The starting design was a 124-residue nanobody that sat against the strands of a ribbon-helix-helix domain-containing protein from Azospirillum lipoferum, with its CDR3 loop reaching a helix. All structures here were computer models, and the binding outcomes were predicted from them rather than measured.

Target sequence: MKSSIVPVLCPAHQRLHHRVVIAGRHTGMALEAAFWRALRDIAVREGTTVDALCTDINRRRGSAPLPTSVRVFVVSYYRQATPALQTNSASDSASLSQDLLKEALEAMIQPDTPISGKHH

Starting nanobody: DVQLVESGGGLVQPGGSLRLSCAYSGSTSGITFMDWYRQAPGKERELVAGIALIDPEYADSTNYADSVKGRFTISRDSAKNTVYLQMNSLKPEDTAVYYCNAELGVGDYEYNYWGQGTQVTVSS

Folding the sequences together gives this model.
């Protein structure tokens, strides 16, 4: 099946070219595997599709390239989704920062898992 | 500065076959996708078939519009810098001007180059 957005054992930083449908038009876009995965995850959580997300982003990007605007969207989305990262409680911030940084750094090194199933 | 030349169009009866060719030349090293589009009179141009030329795990991956799946096949011969569209079991609804398109990626920007088009007419 070649409809998978991220291939098996793909490094998070591997740049992948996929087509998305933007308001009825097919457009090629190059994003790192981590961003394609994030788009898929956001689409599932929001009950929509990657194509619909990209259509909404495209409408708002102005003159910026679509891949740039998608990356900004993904970062903005996760910043809005993590209110705990916006608090200055010392105990909460210290514990959260320690585990989160280690996990994020390790995810950059390891090959990714296939998207064929949810891994919650 | 990519040039595309389509050929192989013509008049054919329903159920017949044609093979379209798209020769590409010029600054071709950055081409990411090659596609066939078609445009019938009074309609918008629509994607028919596409083939990926880049990505280690997806090179030569193909995609098709639902209306042509199982009847049309896109392929390429990189030695000849040519992409083909084999069209079988042609129907009157396939009548259109067929355009070759090359998509180039430069950083985050995508550029598109188009051929002049070749007419396909399916009629009794």

Numbering ran sequentially along each chain, without an antibody scheme. The binder's CDR1 and CDR2 gathered around target His17, His18 and Arg19, while framework Leu47 rested on target His26. Binder Asp35 and Glu103 formed salt bridges with target Arg19, and binder Asp108 paired with Arg71 on the target helix. Each mutant was made from and compared with the best design so far, called the reference.

Predicted affinity following Val106→Thr turned out lower. This CDR3 valine had no steady contact with the target, and the mutant could not be placed reliably. Threonine is similar in size but more polar; the contacts did not explain why that mattered.

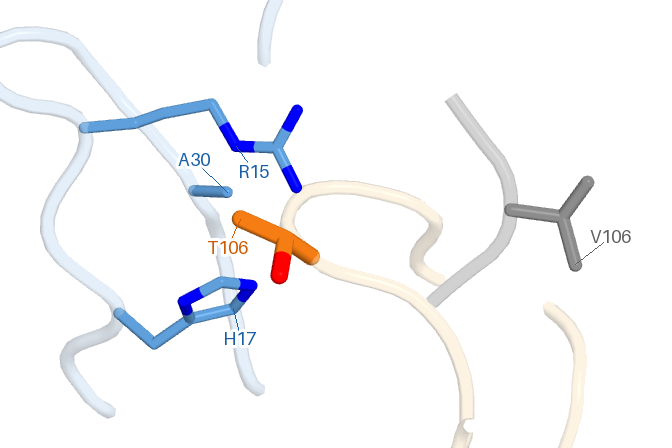
Val106→Thr overlaid on the reference pose near target Arg15, His17 and Ala30, with the old side chain gray, the new one orange and target residues blue. In every panel, a dashed line is a polar contact in that particular model; the description keeps to bonds found in a majority of the models.

Modelled engagement of the target by the Asp108→Ser mutant waned. In CDR3, the aspartate had lain against target Pro65 and Pro67, hydrogen-bonded to Thr68 and formed the salt bridge with Arg71. The mutant's position was uncertain, but a shorter, neutral serine cannot supply that charge pairing, which probably accounted for the loss.

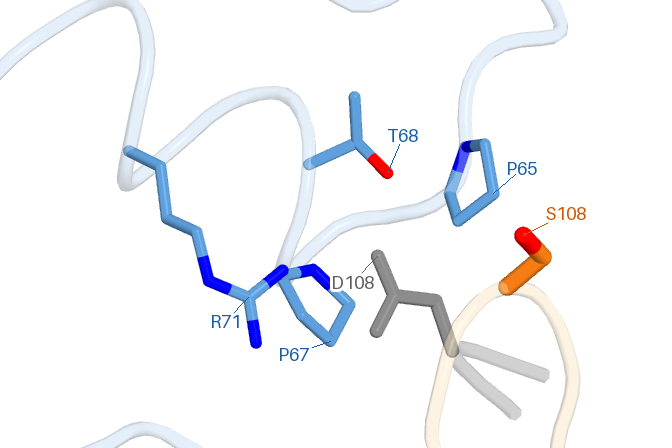
Asp108→Ser overlaid on the reference pose, with target Pro65, Pro67, Thr68 and Arg71.

For Tyr58→Pro, computed binding was essentially unaltered, and the reference stayed. The CDR2 tyrosine had touched target Pro7 and His18 and hydrogen-bonded to the backbone of Ser4. No dependable pose emerged for the mutant, but tolerance of so different a residue suggested that the ring and its hydroxyl contributed little.

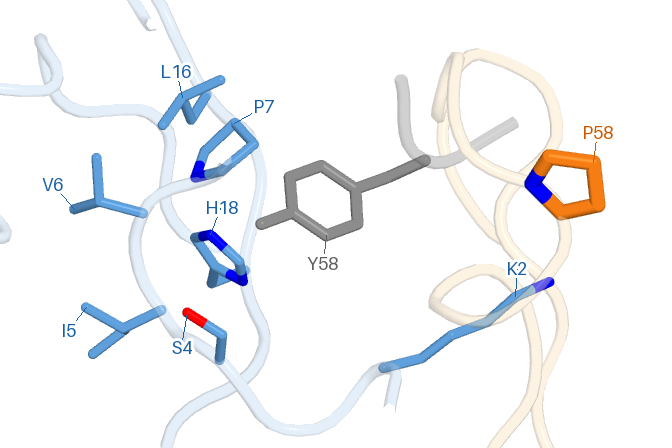
Tyr58→Pro overlaid on the reference pose, near target Ser4, Pro7 and His18.

After Phe33→Leu/Asp35→Glu/Glu57→Arg, the binder showed a predicted loss in affinity. In CDR1, Phe33 had covered target His17, His18 and Arg19, and Asp35 had paired with Arg19; Glu57 in CDR2 had touched target Pro7. The new contacts could not be established. Removing the aromatic ring, lengthening the acid or reversing a charge could each have been responsible.

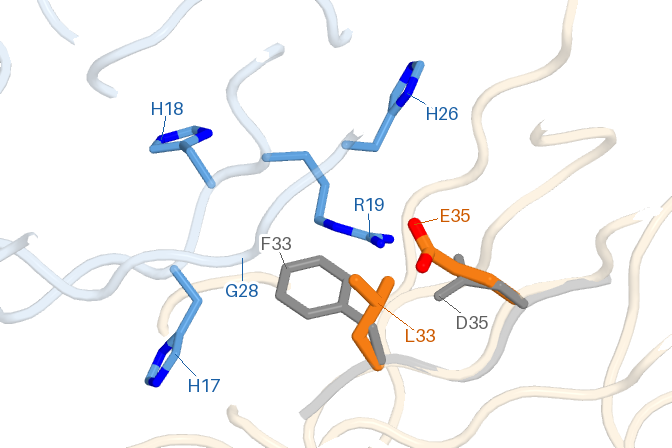
Phe33→Leu/Asp35→Glu overlaid on the reference pose, near target His17, His18 and Arg19.

Judged against the reference, the Ile54→Arg/Pro56→Arg/Glu103→Gly mutant's predicted hold was looser. In CDR2, Ile54 had leaned on target His17, while Pro56 had no lasting contact. Glu103 in CDR3 had engaged target Arg19 and the backbone of Gly28. The mutant's placement was unresolved, leaving both added positive charge near an arginine-bearing surface and removal of the Glu103 side chain as plausible causes.

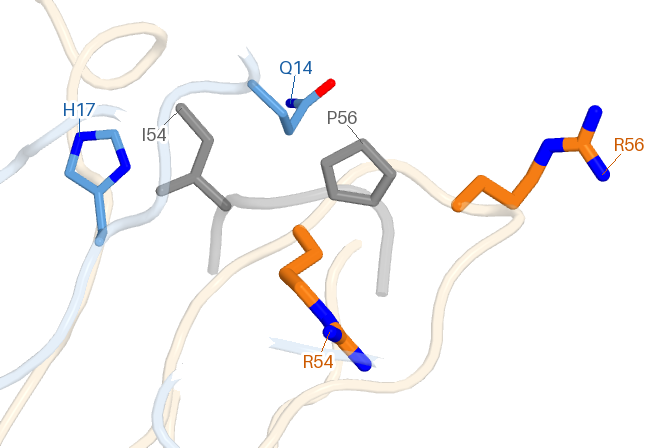
Ile54→Arg/Pro56→Arg overlaid on the reference pose, with target Gln14 and His17.

Computed affinity following Ala52→Asn came out higher, and this mutant became the reference. The CDR2 alanine had made no steady contact, whereas asparagine hydrogen-bonded to the backbone of target His17. Its amide probably helped by reaching a polar group on the strand that a methyl group could not satisfy.

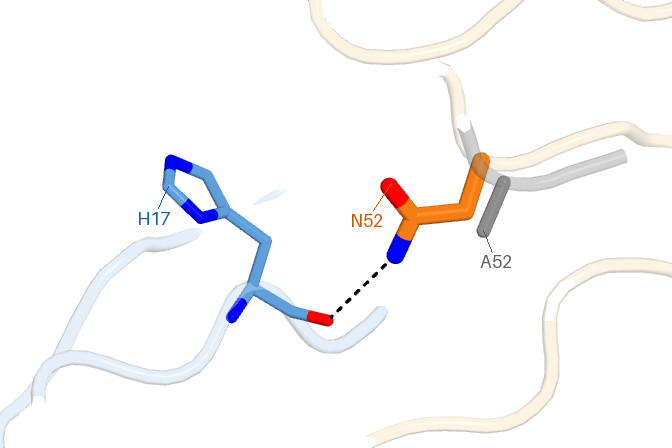
Ala52→Asn beside target His17.

Predicted engagement by the Phe33→Gln/Glu103→Tyr/Asp108→Trp mutant fell sharply. Binder Phe33 had spanned target His17 to Arg19 and Gly28, Glu103 had bonded to target Arg19 and Gly28, and Asp108 had held target Thr68 and Arg71. No trustworthy pose was found. Trading a ring for an amide and acids for bulky aromatics may have disturbed the strand and helix sites together.

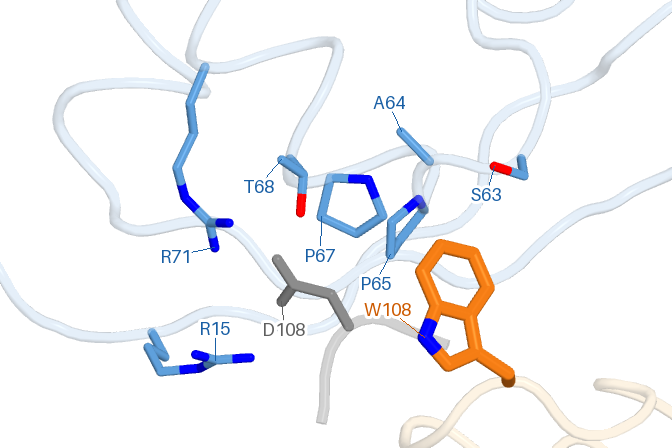
Asp108→Trp overlaid on the reference pose, near target Pro65, Pro67, Thr68 and Arg71.

The computation for Ile31→Tyr/Thr32→Ile/Glu103→Asp gave much weaker binding. In CDR1, Ile31 had lacked a stable contact and Thr32 had rested on target His17. Aspartate kept the charge at binder position 103 but may have fallen short of the target's Gly28 backbone, or the larger CDR1 residues may have crowded the interface. The mutant's geometry was too uncertain to tell.

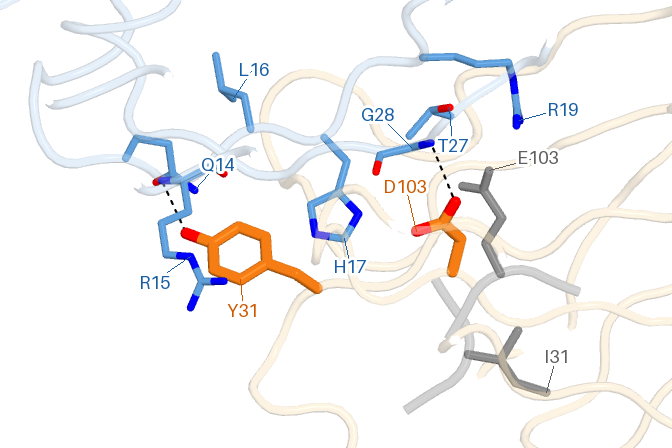
Ile31→Tyr/Glu103→Asp near target Arg15, His17, Arg19 and Gly28.

After Phe33→His/Tyr58→Phe/Asp108→Leu, the binder showed a large loss in expected affinity. Tyr58 had by then been touching target Leu16, while Phe33 covered the strands and Asp108 met the helix. The mutant could not be positioned with confidence. Since position 58 had tolerated proline, the likelier causes were the more polar ring at 33 and leucine's inability to bond with target Thr68 and Arg71.

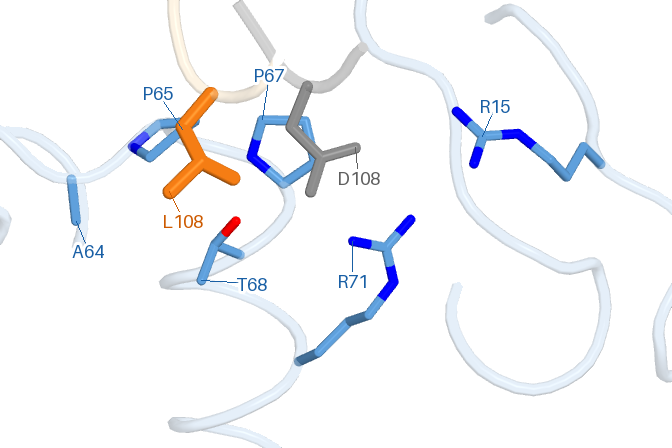
Asp108→Leu overlaid on the reference pose, near target Pro65, Pro67, Thr68 and Arg71.

Compared with the reference, the Glu103→Gln mutant's modelled hold was firmer, and the substitution was carried forward alongside Asn52. Glutamine gave up the salt bridge to target Arg19 but kept the hydrogen bond to the Gly28 backbone and settled against that residue. Reach and hydrogen bonding therefore seemed more useful here than charge, perhaps because a neutral amide costs less to remove from water.

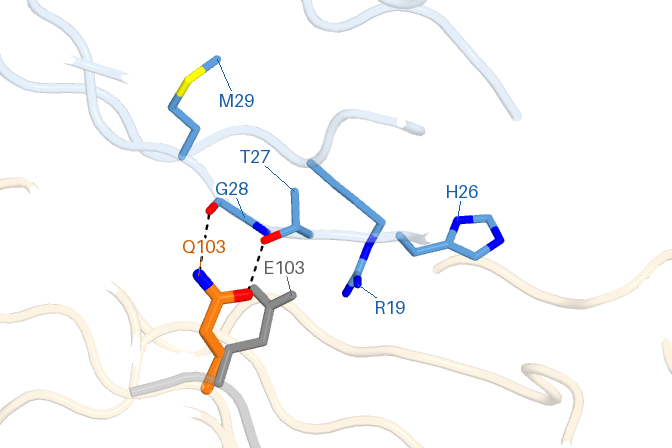
Glu103→Gln near target Arg19, Thr27 and Gly28.

Predicted affinity following Thr32→Val turned out about the same, so the reference was kept. Valine lay against target His17 as threonine had, although binder Ile54 lost its contact with that histidine. The two side chains share a branched shape, and the hydroxyl appeared dispensable.

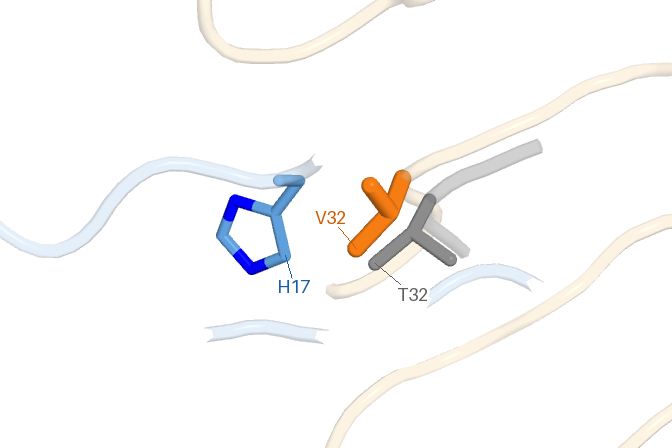
Thr32→Val beside target His17.

Computed engagement by the Asp55→Ile/Tyr58→Thr/Gly107→Ser mutant dropped steeply. Asp55 in CDR2 had hydrogen-bonded to the backbone and side chain of target His17, and Tyr58 had touched target Pro7 and Leu16. In CDR3, the backbone of Gly107 had bonded to target Arg15. The mutant had no reliable placement. Isoleucine cannot make aspartate's hydrogen bonds, and serine may have disfavored a loop shape open to glycine, but neither effect was isolated.

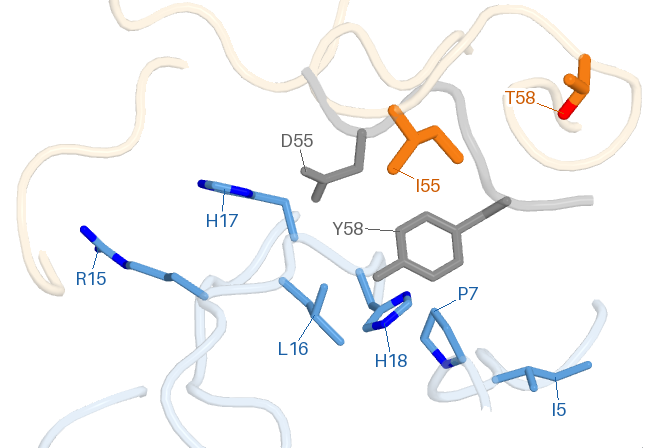
Asp55→Ile/Tyr58→Thr overlaid on the reference pose, near target Pro7, Leu16 and His17.

For Thr32→Val/Gly105→Phe/Glu110→Asp, computed binding was tighter, and all three substitutions entered the reference. In CDR3, Gly105 had made no steady contact, but phenylalanine spread over target His17, Gly28, Met29 and Ala30. Binder Asp110 only grazed target Thr27, to which Glu110 had hydrogen-bonded, and binder Gln103 gained a hydrogen bond to that threonine. Val32 stayed against target His17, while binder Asn52 and Ile54 lost their contacts with it. Burial of strand surface under the new ring was the most plausible source of the gain, although Phe105 was never tested alone.

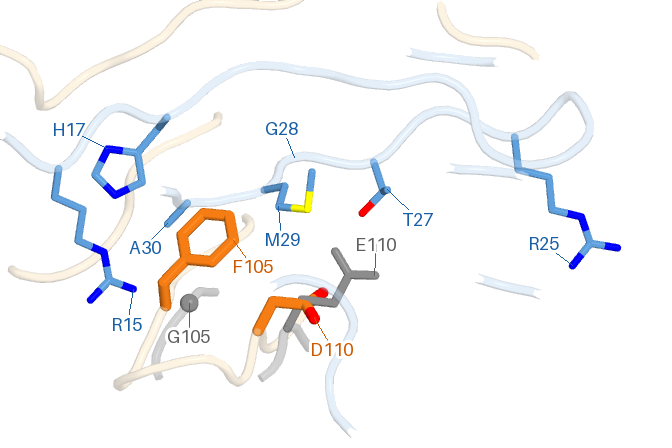
Gly105→Phe/Glu110→Asp near target His17, Thr27, Gly28, Met29 and Ala30.

After Asp55→Leu, the binder's predicted affinity was roughly level with the reference, which was retained. Leucine made no stable contact in place of aspartate's hydrogen bonds to target His17. Binder Ile54 returned to that histidine, Tyr58 left target Leu16, and Asp108 lost its bond to the backbone of target Thr68. The Asp55 bonds apparently added little overall, or Ile54 compensated for them.

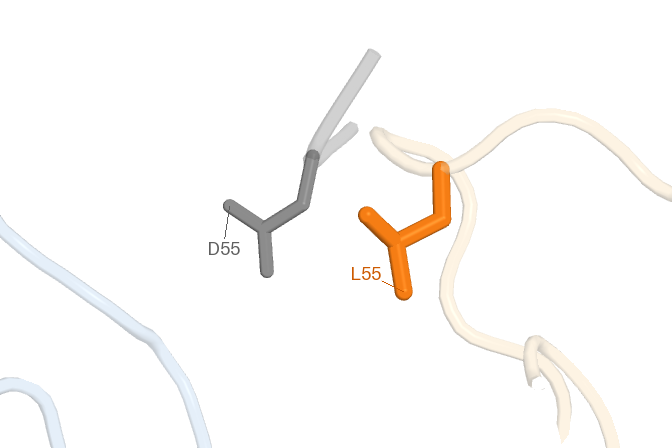
Asp55→Leu, with the earlier binder overlaid on the mutant's pose and no target residue close enough to draw.

Judged against the reference, the Asp35→Gly mutant's predicted hold was far looser. The substitution removed the carboxylate that had paired with target Arg19, and the complex could no longer be modelled with confidence. With binder position 103 already neutral, Asp35 was probably the arginine's essential charge partner, though glycine might also have loosened the nanobody's local structure.

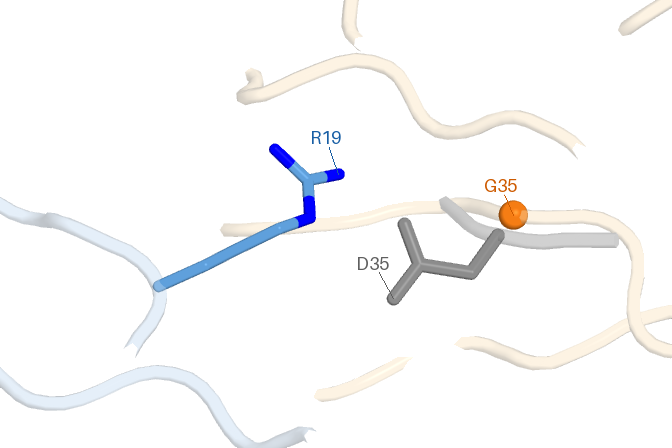
Asp35→Gly overlaid on the reference pose, with target Arg19.

Modelled affinity following Tyr58→Pro, now made in the updated reference, turned out essentially unchanged, and tyrosine was kept. Its ring had rested on target Leu16, whereas proline made no persistent contact. This again suggested that position 58 carried little of the interface.

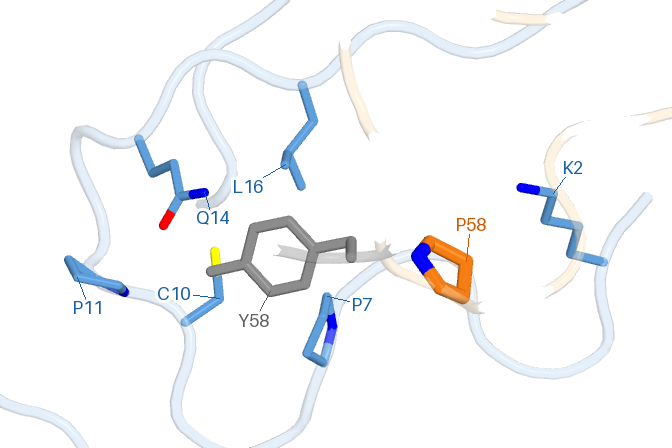
Tyr58→Pro near target Pro7, Gln14 and Leu16.

The best design overall carried Thr32→Val/Ala52→Asn/Glu103→Gln/Gly105→Phe/Glu110→Asp. It was predicted to bind far better than the starting nanobody, with moderate confidence in the modelled interface.

Final nanobody: DVQLVESGGGLVQPGGSLRLSCAYSGSTSGIVFMDWYRQAPGKERELVAGINLIDPEYADSTNYADSVKGRFTISRDSAKNTVYLQMNSLKPEDTAVYYCNAQLFVGDYDYNYWGQGTQVTVSS

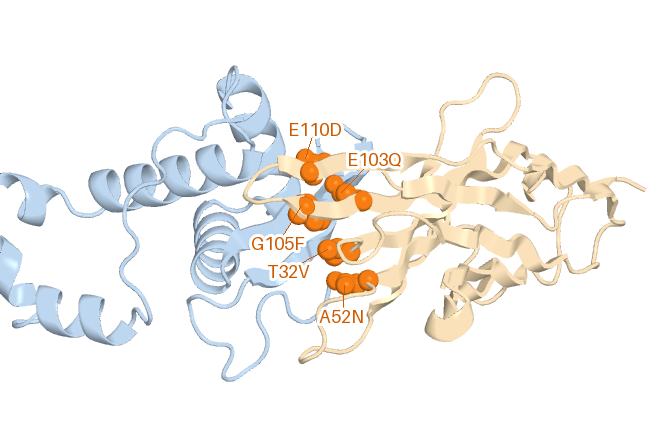
The whole final complex, with the target pale blue, the binder pale orange and side chains that differ from the start as orange spheres.

The predictions favored a binder with an aspartate at 35 facing target Arg19 and another at 108 facing target Thr68 and Arg71, each supported by a single substitution. Along the strands, they favored neutral amides able to reach the target backbone: Gln103 at target Gly28, and Asn52, although its bond to target His17 did not persist. Aromatic rings at binder positions 33 and 105 appeared to suit the surface around target His17 and Gly28, on evidence from combined substitutions only. Framework Leu47 on target His26 and Asn63 on target Arg19, along with CDR3 Tyr109 on target Pro65, belonged to the final interface but went untested.

Binder position 32 accepted valine, 55 leucine and 58 proline with little predicted effect. The predictions argued against removing the acid at 35 or 108 and against threonine at 106. Less directly, they also discouraged replacing Phe33 or Gly107, putting a shorter or aromatic residue at 103, and adding arginines to CDR2.